# A nanobody against a Psychrobacter KTSC domain

The site on this KTSC domain-containing protein from Psychrobacter poses a mixed chemical problem. An N-terminal strand offers backbone hydrogen bonds and hydrophobic side chains, while the neighbouring helix intersperses glutamates and lysines with nonpolar residues. A binder has to accommodate both surfaces at once. All structures and outcomes here are computed predictions, judged at the interface, and none is a measurement.

Target sequence: MFLVIQNDTINLNDISRISKEGSTIKVYFISQSSAAVYEYDTESDASEVEYKIFKNLEEKKLVV

Starting nanobody: QVQLQESGGGLVQAGGSLRLSCAASGRISSKTTMGWYRQAPGKERELVATIVKPDIMIYADSVRGRFTIARDNAKNTVYLQMNSLNPEDTAVYYCNAELYWDPSGGDEKYWGQGTQVTVSS

A model of the two together, with the target as the first chain:
Amino acid sequence: MFLVIQNDTINLNDISRISKEGSTIKVYFISQSSAAVYEYDTESDASEVEYKIFKNLEEKKLVV
Amino acid sequence: QVQLQESGGGLVQAGGSLRLSCAASGRISSKTTMGWYRQAPGKERELVATIVKPDIMIYADSVRGRFTIARDNAKNTVYLQMNSLNPEDTAVYYCNAELYWDPSGGDEKYWGQGTQVTVSS
Repeated sequence: MFLVIQNDTINLNDISRISKEGSTIKVYFISQSSAAVYEYDTESDASEVEYKIFKNLEEKKLVV
Repeated sequence: QVQLQESGGGLVQAGGSLRLSCAASGRISSKTTMGWYRQAPGKERELVATIVKPDIMIYADSVRGRFTIARDNAKNTVYLQMNSLNPEDTAVYYCNAELYWDPSGGDEKYWGQGTQVTVSS
């Protein structure tokens, strides 16, 4: 499984953590120390993104 | 209620391309998650691609670099562009839509009737 987000392509197995900070989504990786940072227009938009990513990971039986 | 109608399936030779369409009618919005699943005879239904937002998609590894999901919000239609098809892509392809009417758990899932894709060697 892989995720396409804002023109990035991410292997879901390389994700160690996803967090939301205000209107920002941060994706952390097992393979590297720096996080990818994704800005959204509002806190509500970022919350929807975070929820839908986790919802789809859970339904597809991926870890977390 | 929501109705989903798939189209664009058919018979194609290996290496060929097809474009599937799924038109949604009823209570659909730009925030509805839409996607494609497929099921070959004797196998479990599997995710092919889902589009969460215009900039957020999830794909199966088996279709990486070959399939692209896209959505036209004005037409409430989701597309699956399938390139470099091989016989293992042979399946019934199902459109899916997920709606959330109530944060307390009123999830609604809708499925199309499916469209057959057959890839000959």

Numbering runs sequentially along each chain, without an antibody numbering scheme. At the start, the binder's CDR2 pairs with the target's strand, and residues from all three CDRs meet the helix. Each step makes one or more swaps in the best design so far.

## The strand pairing and its flanking loops

The I58E/Y59A variant is set against the starting design, and its predicted binding is inferior. In CDR2, I58 rests against target M1 and N56, while Y59 pairs its backbone with target F2 and lays its ring against F2 and V4. The variant has no reliable pose. Adding a charge and removing a ring could each disturb this largely nonpolar patch, and the step cannot separate them.

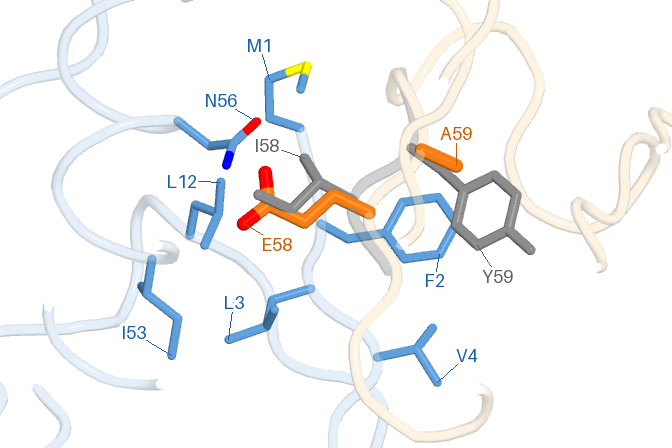
I58E/Y59A, laid onto the earlier design's pose near target M1, F2, V4 and N56, with old side chains in gray, new ones in orange and target residues in blue. These views use one predicted model apiece and draw its polar contacts as dashes; the text follows the consensus of the predictions, so the two can differ.

In the T33Q variant, predicted recognition of the target is far better. The CDR1 threonine only grazes target K52, whereas glutamine hydrogen-bonds to target N56. The longer side chain probably brings its amide within reach of a polar partner on the helix. T33Q is carried forward.

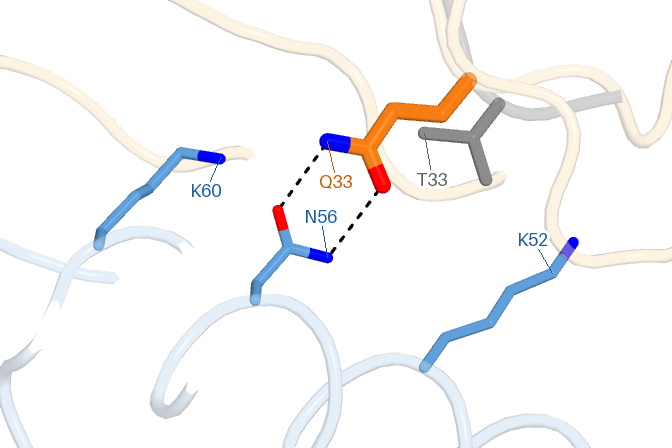
T33Q beside target K52, N56 and K60.

I'd call E108R neutral for predicted binding. Neither side chain at this CDR3 position keeps steady contact with the target, which may be why a charge reversal matters so little. Binder Y100 picks up contacts with target Y51 and E59 without a clear benefit, and the swap is not kept.

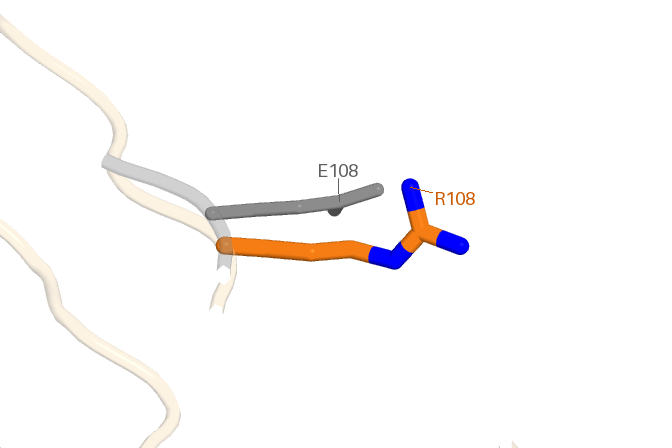
E108R, with no target residue close enough to be drawn.

Set against the best design so far, K31Y is predicted to bind less well. This CDR1 position retains its backbone hydrogen bond to target K52, the new ring lies against target E48, and binder I58 gains contact with target L3. These additions do not explain the decline. Lysine may simply suit the acidic E48 better, having formed a salt bridge with it in the starting model.

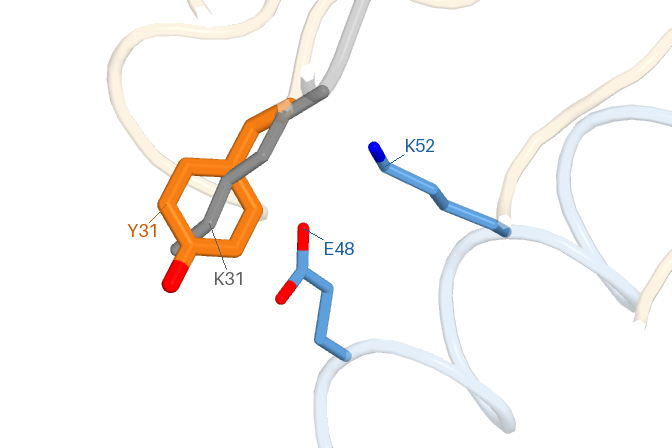
K31Y beside target E48 and K52.

## CDR2 along the N-terminal strand

With Y59S, modelled recognition of the target is far poorer, and the binder can no longer be placed with confidence. Serine has the same backbone groups for pairing with target F2, but nothing to replace the ring's coverage of F2 and V4. This suggests that the pairing needs support from the side chain.

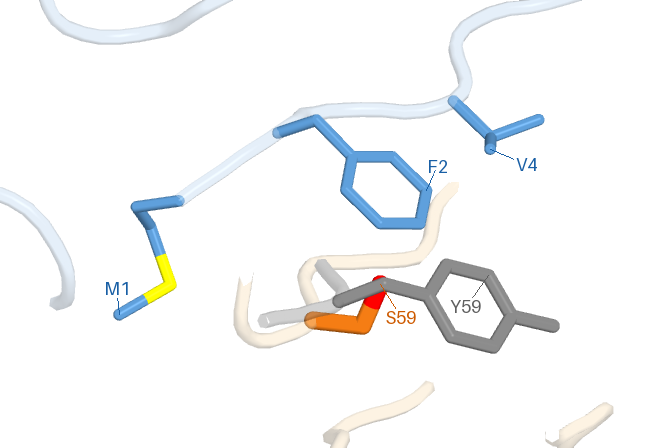
Y59S beside target M1, F2 and V4.

D55Q comes out as a loser for predicted binding. Both residues at this CDR2 position make a backbone-to-backbone hydrogen bond with target Q6, so the contacts leave the result unexplained. One possibility is that aspartate, which is common in tight turns, better supports the shape of the loop.

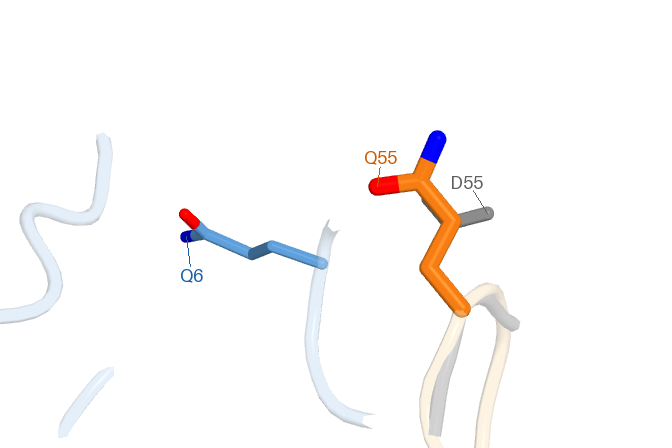
D55Q beside target Q6.

Compared with the best design so far, I58V has far inferior predicted binding. Isoleucine touches target M1 and N56, bridging the start of the chain and the helix. Valine is only one carbon smaller, yet it yields no dependable pose. The space between these parts of the target seems to need filling closely, so hydrophobic character alone may not suffice.

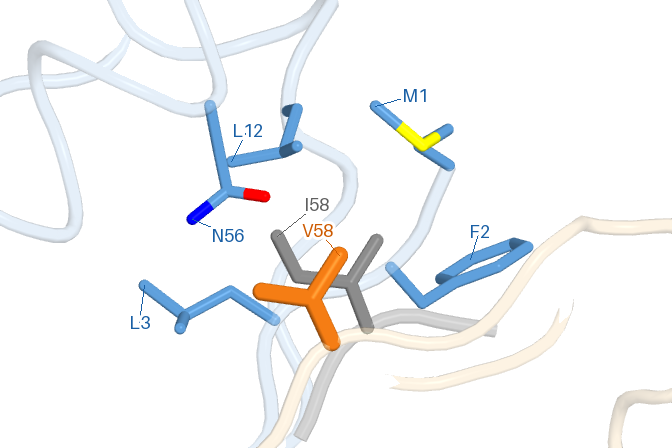
I58V among target M1, F2, L3, L12 and N56.

In the D55F/D107K variant, predicted recognition is much poorer and the pose is uncertain. Binder D55 bonds through its backbone to target Q6, while D107 in CDR3 forms a salt bridge with target K55 and lies near the like-charged E59. A bulky ring could strain the CDR2 turn, and a lysine could repel target K55, but either swap might be responsible.

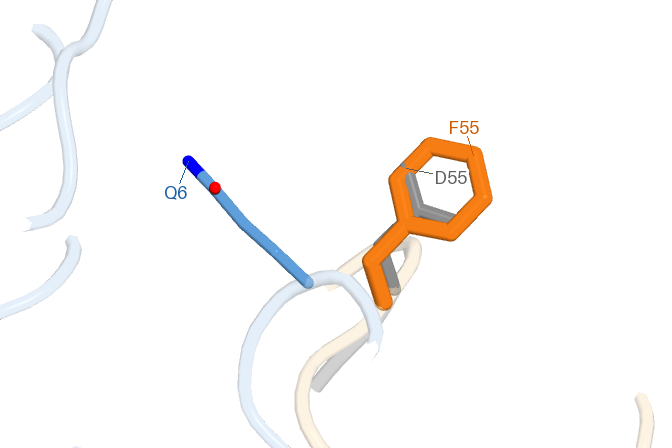
The D55F swap beside target Q6.

I'd call Y59T a heavy loser for predicted binding. The tyrosine's contacts with target F2 and V4 give way to a model with no settled placement. Threonine generally favors strands, but that tendency apparently cannot make up for the missing aromatic surface.

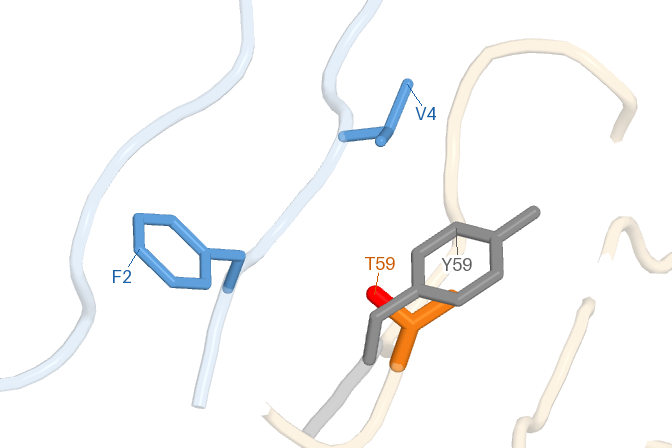
Y59T beside target F2 and V4.

When Y59W is set against the best design so far, its computed binding is far inferior. Tryptophan supplies ample aromatic surface for target F2 and V4, yet this variant also lacks a trustworthy pose. Taken with serine and threonine, it suggests that the position depends on tyrosine's particular size and shape.

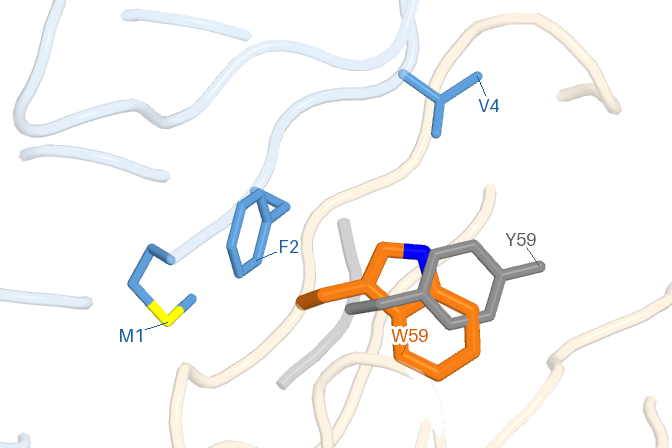
Y59W beside target M1, F2 and V4.

With I58P/Y59S, recognition is predicted to be far poorer. The swaps remove the side chains that meet target M1, N56, F2 and V4, and no convincing complex emerges. Proline restricts the backbone and generally fits strands badly, but Y59S alone already has a large effect, so proline's share is unknown.

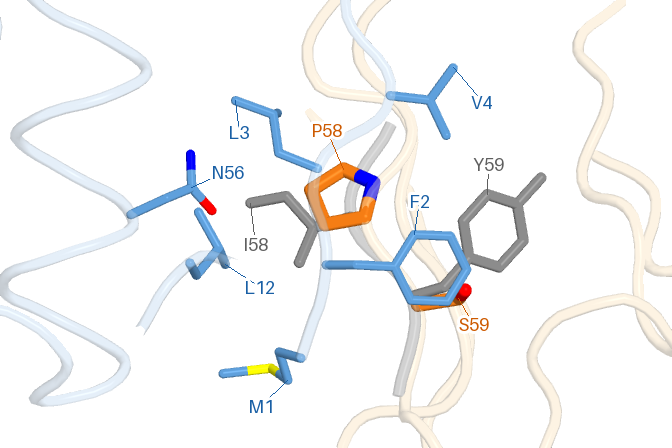
I58P/Y59S, laid onto the earlier design's pose near target M1, F2, V4 and N56.

Y59N/D107N rates as a large loss for predicted binding, with the binder's placement left in doubt. Asparagine replaces both the ring over target F2 and V4 and the charge that pairs with target K55. The other swaps at binder position 59 make the missing ring a plausible cause, although a contribution from D107N cannot be excluded.

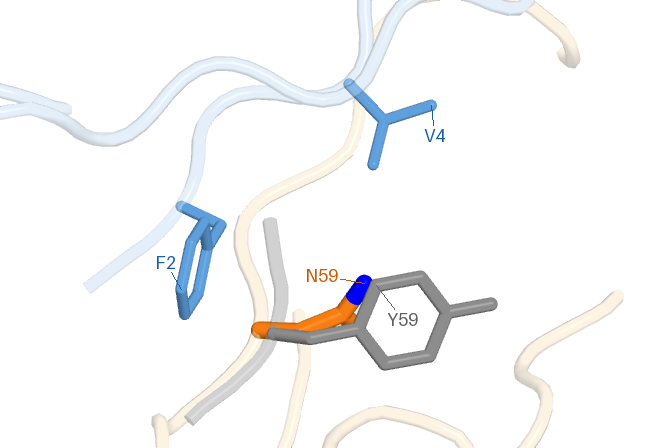
The Y59N swap beside target F2 and V4.

## The helix face and its border with the strand

The K53L/P54A variant is set against the best design so far, and its predicted binding is superior. In CDR2, K53 forms a salt bridge with target E48 and touches V49. Leucine gives up that charge pair and nestles against target E48, V49 and K52, plausibly using the nonpolar stems of the charged residues.

Binder position 54 has no steady contact before or after, though losing proline may let the loop adjust. Elsewhere, binder I58 reaches target L12, and binder Y100 gains contacts with target Y51 and E59. Neither swap is tested alone, so they share the credit and both are carried forward.

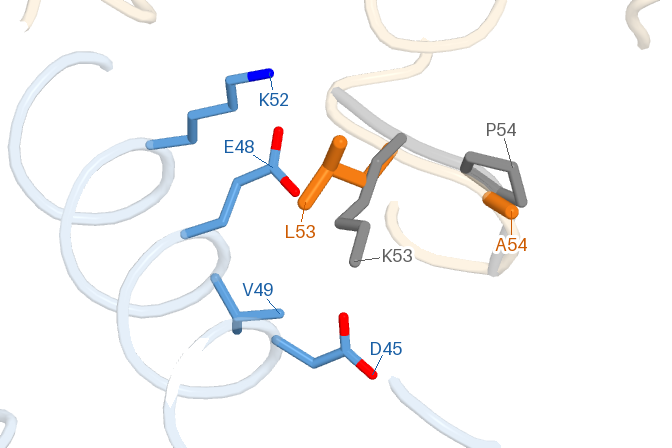
K53L/P54A beside target D45, E48, V49 and K52.

In the L53R/K109D variant, modelled recognition is far poorer. Arginine forms a salt bridge with target D45 and still touches V49, but loses leucine's contacts with E48 and K52. In CDR3, aspartate abandons the salt bridge that K109 makes with target E59. Binder D61 and Y100 also lose their packing against target M1 and E59, respectively. The new charge pair apparently cannot offset these losses, whose separate costs are unknown.

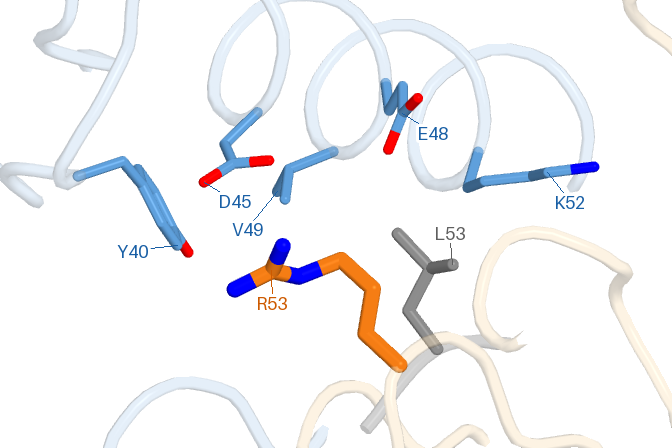
The L53R swap beside target Y40, D45, E48, V49 and K52.

I'd call V52T a major loser for predicted binding. Either side chain at this CDR2 position touches target K52, but with threonine the neighbouring binder L53 loses its hold on target E48, V49 and K52. Binder E98 also sits near the like-charged target E59, while binder W101 gains contact with target Y51. The two side chains are similar in shape, so exchanging a methyl for a hydroxyl probably unsettles the local nonpolar packing.

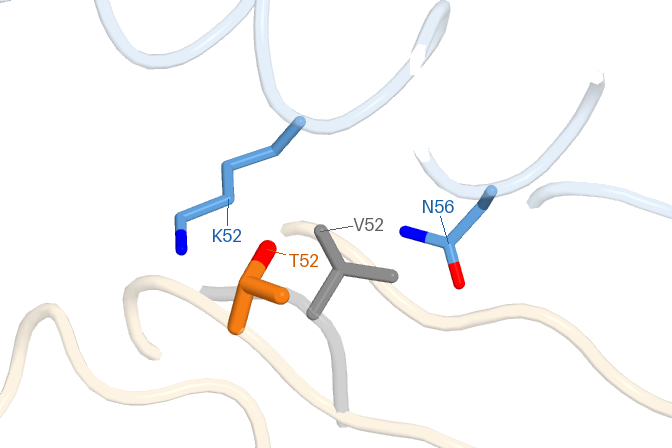
V52T beside target K52 and N56.

Against the best design so far, E98D is about indistinguishable in predicted binding. The shorter CDR3 side chain loses a salt bridge with target K60 and lies near the acidic target E59, while binder Y100 gains a hydrogen bond to E59. These changes may cancel, or the salt bridge may contribute little. E98 stays.

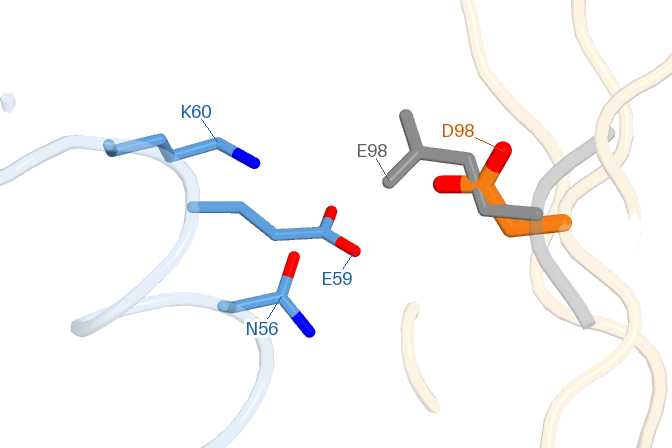
E98D beside target N56, E59 and K60.

With I56L, predicted recognition of the target is better. Isoleucine at this CDR2 position touches target I5 and V49, whereas leucine meets target L3, I5 and I53. Branching farther from the backbone seems to fit the hydrophobic patch between strand and helix more closely. Binder I58 shifts its contact from target L12 to L3, and binder Y100 loses its backbone hydrogen bond to target Y51. I56L is kept.

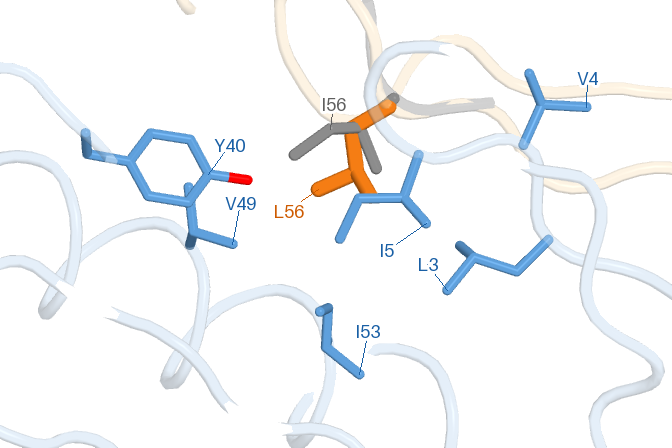
I56L among target L3, I5, V49 and I53.

## What this target wants from a binder

The best design overall carries T33Q/K53L/P54A/I56L. Its modelled interface is confident, and it is predicted to bind far better than the starting nanobody.

Final sequence: QVQLQESGGGLVQAGGSLRLSCAASGRISSKTQMGWYRQAPGKERELVATIVLADLMIYADSVRGRFTIARDNAKNTVYLQMNSLNPEDTAVYYCNAELYWDPSGGDEKYWGQGTQVTVSS

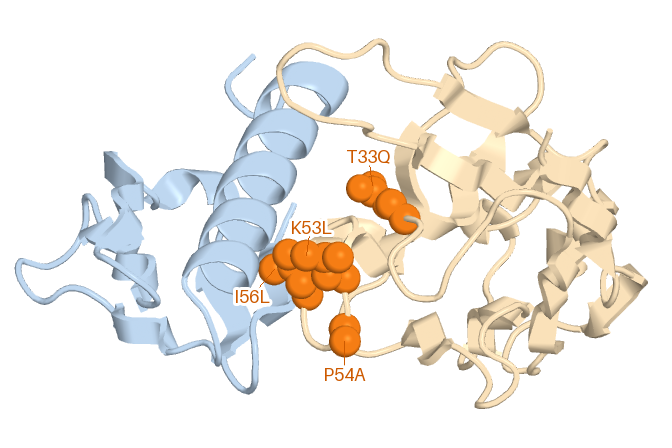
The whole final complex, with the target in pale blue, the binder in pale orange and the side chains that differ from the start as orange spheres.

The predictions favor a CDR2 that pairs with the target's strand, joining the backbones of binder D55, M57 and Y59 to target Q6, V4 and F2. The side chains need a close fit: tyrosine at binder position 59 over target F2 and V4, isoleucine at 58 against target M1, L3 and N56, and leucine at 56 against target L3, I5 and I53. Aspartate is preferred to glutamine at binder position 55.

On the helix, the models favor nonpolar packing from binder V52 and L53, the latter tested alongside A54. They also favor glutamine at binder position 33 to reach target N56, and lysine over tyrosine at 31 beside target E48. Binder D107 and K109 pair with target K55 and E59, though their individual worth is untested. Binder positions 98 and 108 tolerate the swaps tried.

The predictions argue against replacing binder Y59 with smaller or larger residues, shortening I58, or making V52 polar. They also caution against choosing a swap for its new contacts alone, since a variant can gain a salt bridge or extra packing and still fare worse.